Student: The target is a HigB family toxin from a type II toxin-antitoxin system in Duganella: MQLIATNLLDDFCMRHPNARIPIAHWRKVMAGAFFPDYVHLRRTFRHADYAAPFTIFNVGGNNYRIISRIEYSRDIAQIRWVLTHSEYDKWTRRFLKGEIKS

The starting design is a 94-residue minibinder: NNDGDEGLTPEEKALKDKISVWIFNQVQAVNQDLVAAVRAGTLDEKVYKALVKRLRGLYAIAKAIRLDVMQEDAIAKMKFFKKTLKEEEAERAQ

How does it sit?

Tutor: Every structure and binding effect here is computed, not measured. In the binder's helix 1, Phe24 rests against target Tyr38, Val39 and Tyr50. Binder Val38 and, from helix 3, Phe80 meet target Leu96. The binder's acidic residues pair with target Arg42, Arg43 and Arg46 at one patch, and Arg93 and Lys97 at another.

Student: With that as our template, does V21R/V38Y/V69Q/F80M lose or gain affinity?

Tutor: It loses a great deal of predicted affinity. In the template, Val38 and Phe80 cover target Leu96, and Val69 lies against target Arg42. Disturbed nonpolar packing is a plausible cause, but no reliable pose emerges to check.

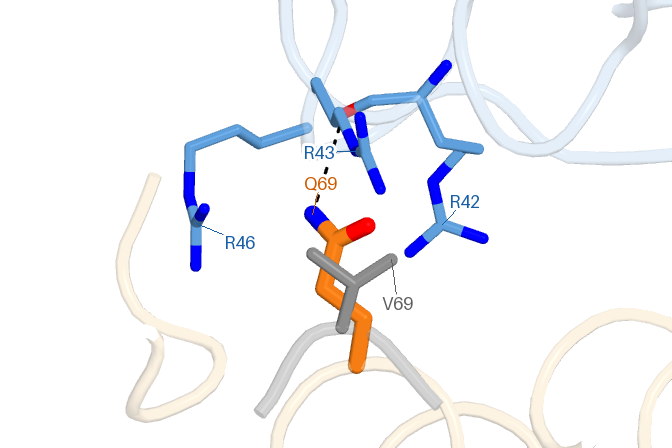
V69Q near target Arg42, Arg43 and Arg46, with the old side chain gray, the new one orange and the target's residues blue. In every panel, a dashed line is a polar contact in that particular model; the text counts only contacts that most of the models share.

Student: Does F24L/E88S/E91T leave binding intact?

Tutor: No, it severely impairs modelled binding. Leucine keeps target Val39 but misses the tyrosines that Phe24 reaches. In helix 3, Ser88 and Thr91 give up the salt bridges to target Arg93 and Lys97. Either loss could matter.

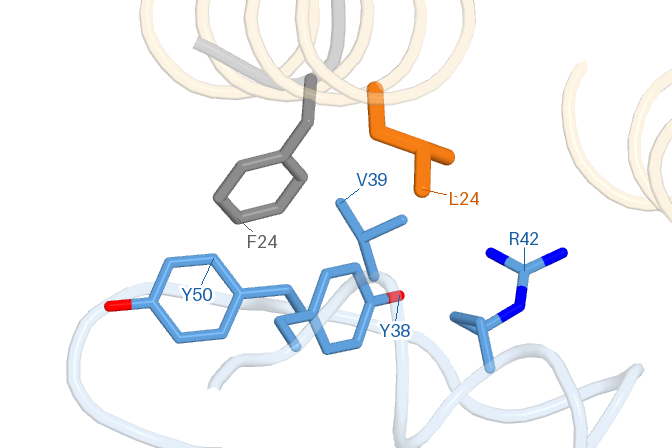
F24L with target Tyr38, Val39, Arg42 and Tyr50.

Student: Does A29K/R56K/Q71A/D73Y reduce binding?

Tutor: No, predicted binding increases, and this becomes the template. Binder Asp73 pairs with target Arg42 but sits near the target's negative Asp49. Tyr73 instead lies against target Tyr38 and Arg42. Trading repulsion for packing may help, though the other mutations, which make no lasting target contact, could contribute.

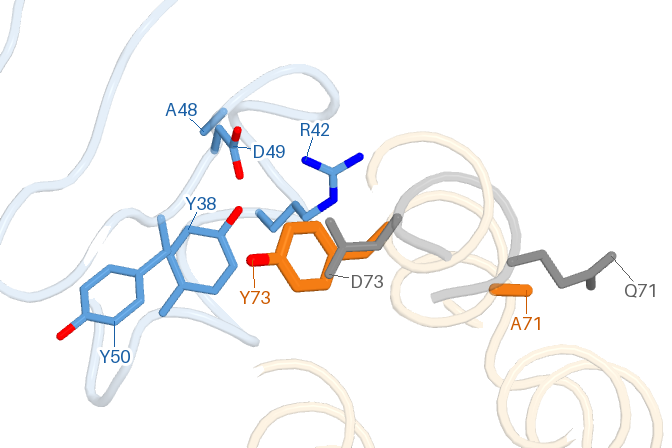
D73Y and Q71A with target Tyr38, Arg42 and Asp49.

Student: Does N1S/M70F/E72Q/E88M push affinity up or down?

Tutor: Down, by prediction. Binder Phe70 touches target Val39 as methionine does, but Ser1 and Gln72 let go of target Arg46, and Met88 cannot pair with target Arg93 and Lys97. The lost charge pairs are likely culprits.

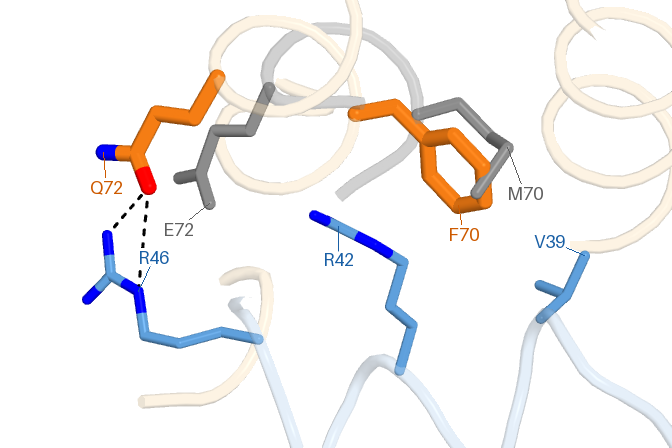
M70F and E72Q with target Val39, Arg42 and Arg46.

Student: Would N1E/N2E/S20M/E91Y make the binder better?

Tutor: Probably not; it looks far worse in the model. Binder Met20 gains packing against target Val39, but the new N-terminal glutamates only graze the target. Tyr91 loses its hold on target Arg93 and Lys97, and binder Glu87 and Glu88 also lose their bridges to that arginine.

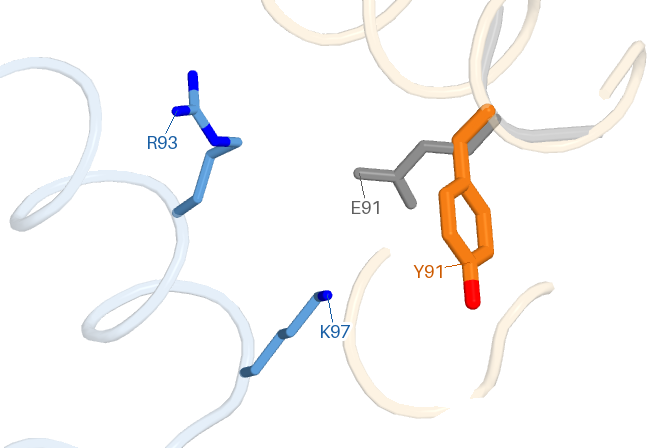
E91Y with target Arg93 and Lys97.

Student: Is V21Y/R39K/E72Q/E88K an upgrade or a downgrade?

Tutor: A steep predicted downgrade, with no trustworthy pose. The template's Arg39 hydrogen-bonds to the backbone of target Phe95 and Leu96, which lysine may do less well. E72Q removes a charged partner for target Arg46, and E88K would put positive charge beside target Arg93 and Lys97.

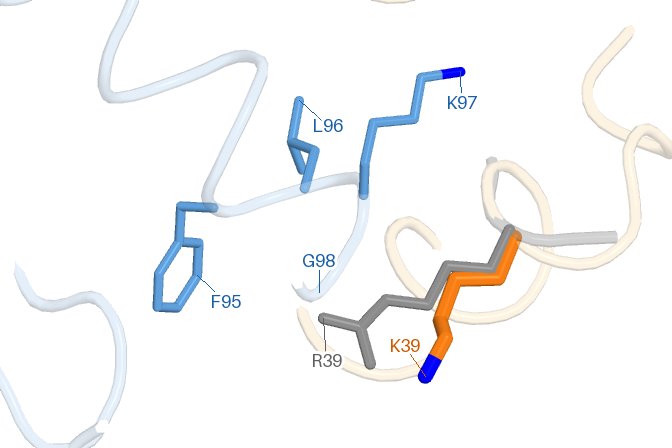
R39K laid onto the template's pose, with target Phe95, Leu96 and Lys97.

Student: Does K18A/D68E/F81Y lose or gain affinity?

Tutor: It gains predicted affinity and becomes the template. Binder Asp68 only brushes target Arg46, and none of the new side chains, in helices 1 and 3, steadily touches the target. The contacts don't explain this gain.

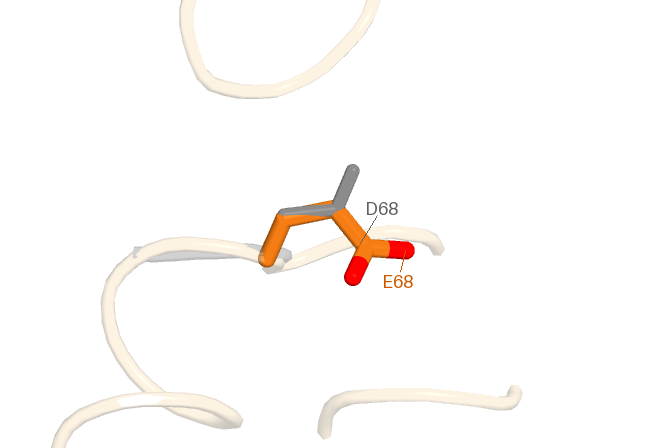
D68E, with no target residue close enough to draw.

Student: Does N2Y/V69L/E72V/E88N leave binding intact?

Tutor: No, it impairs computed binding. Binder Tyr2 and Leu69 both lean on target Arg43 and Arg46, but Val72 and Asn88 forfeit salt bridges at both positive patches. The added packing apparently cannot compensate.

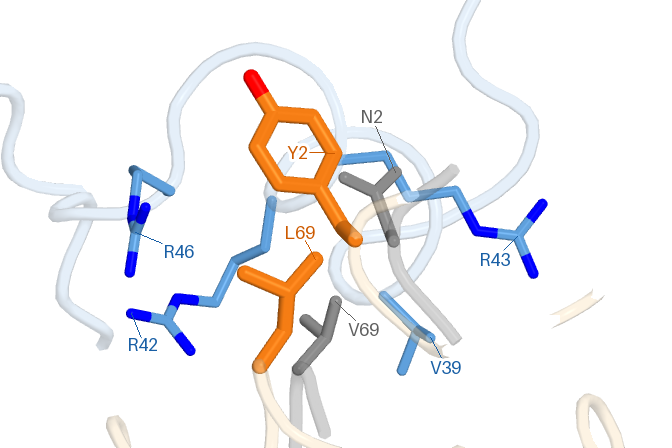
V69L and N2Y with target Arg42, Arg43 and Arg46.

Student: Does L34F/V38T/Y73I/F80M reduce binding?

Tutor: Yes, sharply in the prediction, and its placement is uncertain. The template's Leu34, Val38 and Phe80 all lie near target Leu96, so that nonpolar fit may suffer. Ile73 also lacks the ring that meets target Tyr38 and Arg42.

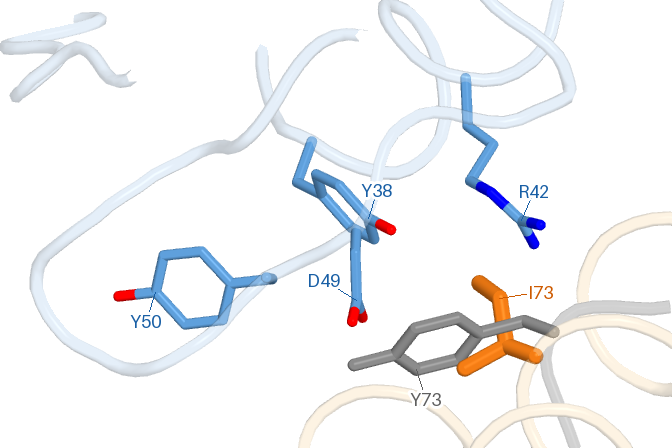
Y73I with target Tyr38, Arg42, Asp49 and Tyr50.

Student: Does N2Q/R39L/F80I/E88D push affinity up or down?

Tutor: Far down, as modelled, with no dependable pose. Leucine cannot supply binder Arg39's side-chain hydrogen bonds, Ile80 removes the ring over target Thr92 and Leu96, and Asp88 keeps its charge but shortens its reach. Any of these might contribute.

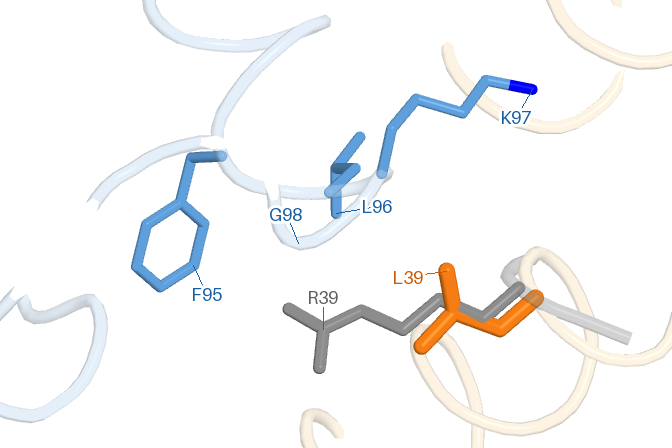
R39L laid onto the template's pose, with target Phe95, Leu96 and Lys97.

Student: Would N25K/Q28D/Y73D make the binder better?

Tutor: Probably not; predicted binding is worse. In helix 1, Lys25 stays clear of the target and Asp28 still touches target Tyr50. Binder Asp73 regains its bridge to target Arg42, but loses the ring's packing and again approaches target Asp49, perhaps a poor trade.

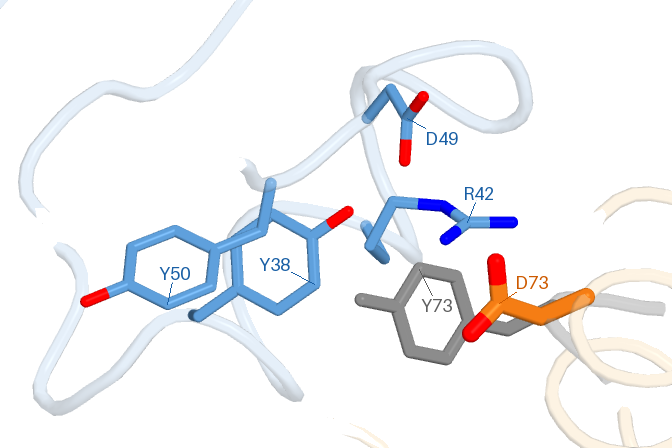
Y73D with target Tyr38, Arg42, Asp49 and Tyr50.

Student: Is V21I/M70L/E87G an upgrade or a downgrade?

Tutor: Neither; a sideways move in the predictions, so the template stays. Binder position 21 is peripheral, and Leu70 preserves contact with target Val39. Gly87 drops a salt bridge to target Arg93, which may be dispensable, or offset by new contacts from binder Tyr73 and Lys77 to target Tyr50.

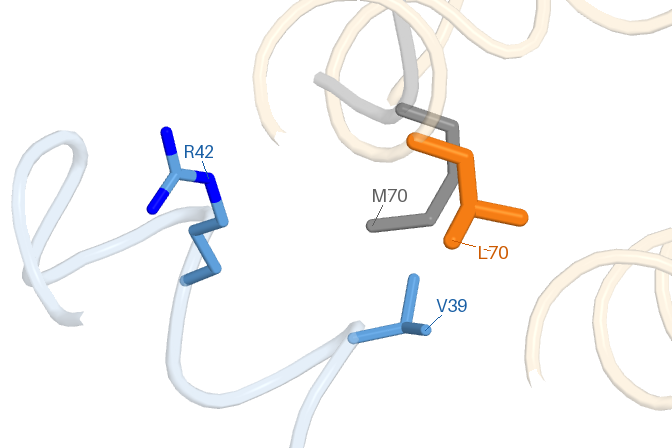
M70L with target Val39 and Arg42.

Student: Does D17Y/Y73W/E91Y lose or gain affinity?

Tutor: It loses computed affinity. Binder Tyr17 and Trp73 both spread further over the target, hydrogen-bonding to its Asp37 and Asp49 respectively. But salt bridges from binder positions 17, 87 and 91 disappear, which may outweigh the extra aromatic contact.

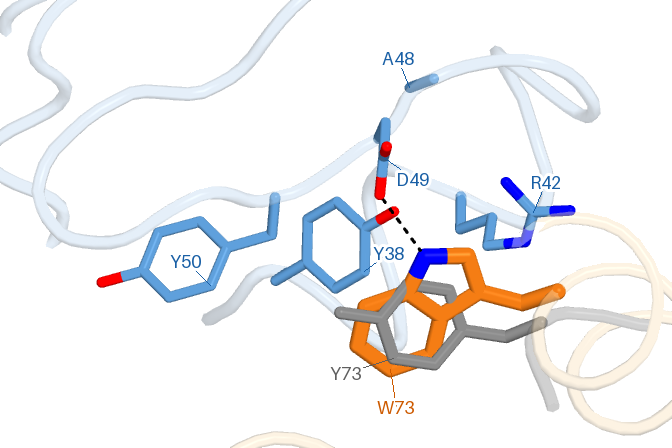
Y73W with target Tyr38, Arg42, Asp49 and Tyr50.

Student: Does N31F/V69N/A71M leave binding intact?

Tutor: No, predicted binding suffers badly. Binder Val69 nestles against target Arg42, Arg43 and Arg46, whereas Asn69 only skims the last. Arginine's nonpolar stem may prefer a hydrophobic neighbour. Neither Phe31 nor Met71 holds the target, the binder shifts, and its Phe24 leaves target Tyr50.

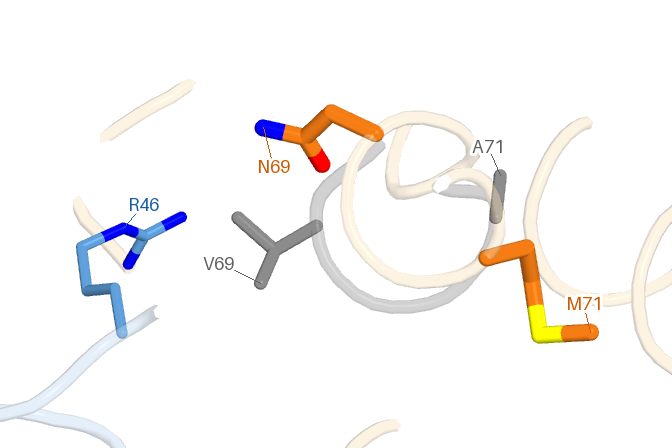
V69N and A71M with target Arg46, the old binder laid onto the new pose.

Student: Does R66G/L67S/A76S reduce binding?

Tutor: No, it increases modelled binding and becomes the template. Binder loop positions 66 and 67 stay off the target, and Ser76, like alanine, hardly reaches target Arg42. The binder's N-terminal contacts rearrange around target Arg43, but the cause of the gain is unclear.

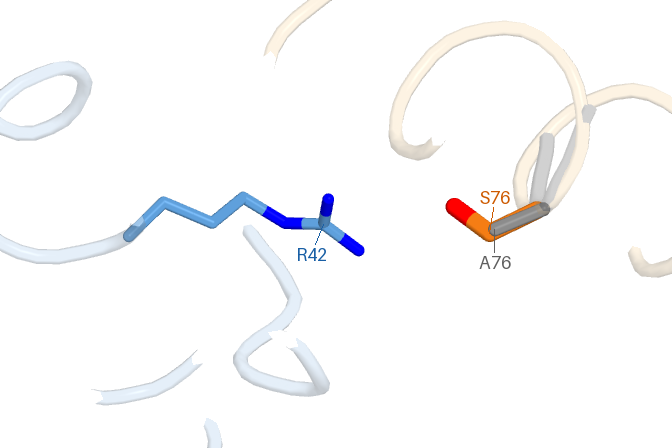
A76S with target Arg42.

Student: Does Q28D/Y73D/T84V push affinity up or down?

Tutor: Neither direction, it seems from the prediction, so the template stays. Binder Asp28 keeps target Tyr50. Asp73 again pairs with target Arg42 near Asp49, now also hydrogen-bonding to target Tyr38, while Val84 settles against target Leu96, which threonine only grazes. These contacts may offset the missing ring.

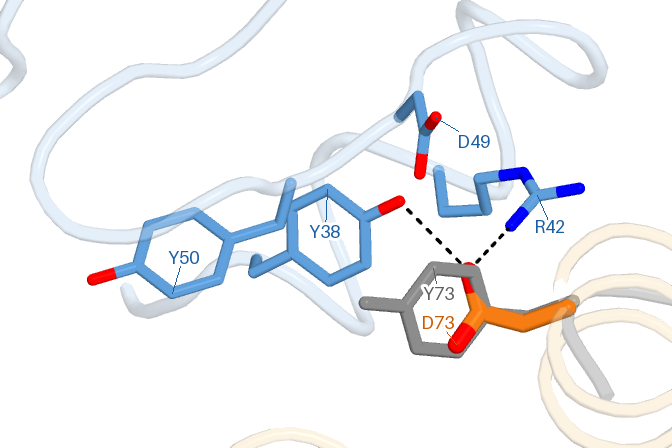
Y73D with target Tyr38, Arg42, Asp49 and Tyr50.

Student: Which design comes out best?

Tutor: The one combining A29K/R56K/Q71A/D73Y, K18A/D68E/F81Y and R66G/L67S/A76S. It has a confidently modelled interface and is predicted to bind far better than the start: NNDGDEGLTPEEKALKDAISVWIFNQVQKVNQDLVAAVRAGTLDEKVYKALVKRLKGLYAIAKAIGSEVMAEYAISKMKFYKKTLKEEEAERAQ

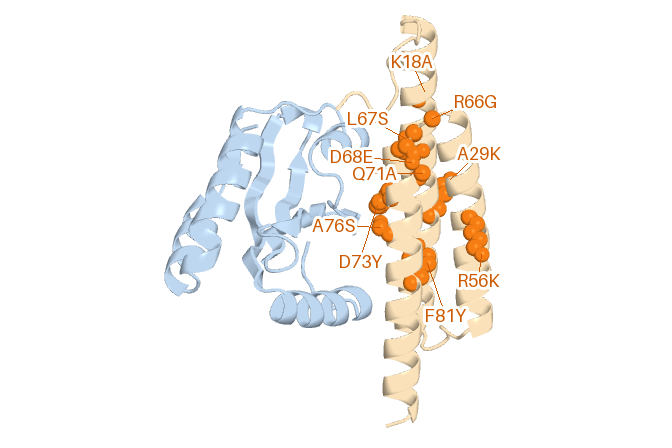
The final complex, target pale blue and binder pale orange, with side chains that differ from the start as orange spheres.

Student: What does this target want from a binder?

Tutor: The mutations come in groups, so single positions are judged by inference. The predictions favor an aromatic ring at binder position 24 against target Tyr38 and Tyr50, Val38 and Phe80 over target Leu96, and Arg39 bonding to the target backbone nearby. Among the target's arginines, they favor a nonpolar side chain at binder position 69. Tyrosine suits position 73, though aspartate can match it in some company.

They also favor binder Asp17 facing target Arg43, Glu72 facing target Arg46, and Glu88 and Glu91 facing target Arg93 and Lys97. Every design replacing one of these acids is predicted to bind worse, even when it adds packing. The predictions argue against neutralizing or reversing those charges, making position 69 polar, or replacing the rings at 24 and 80.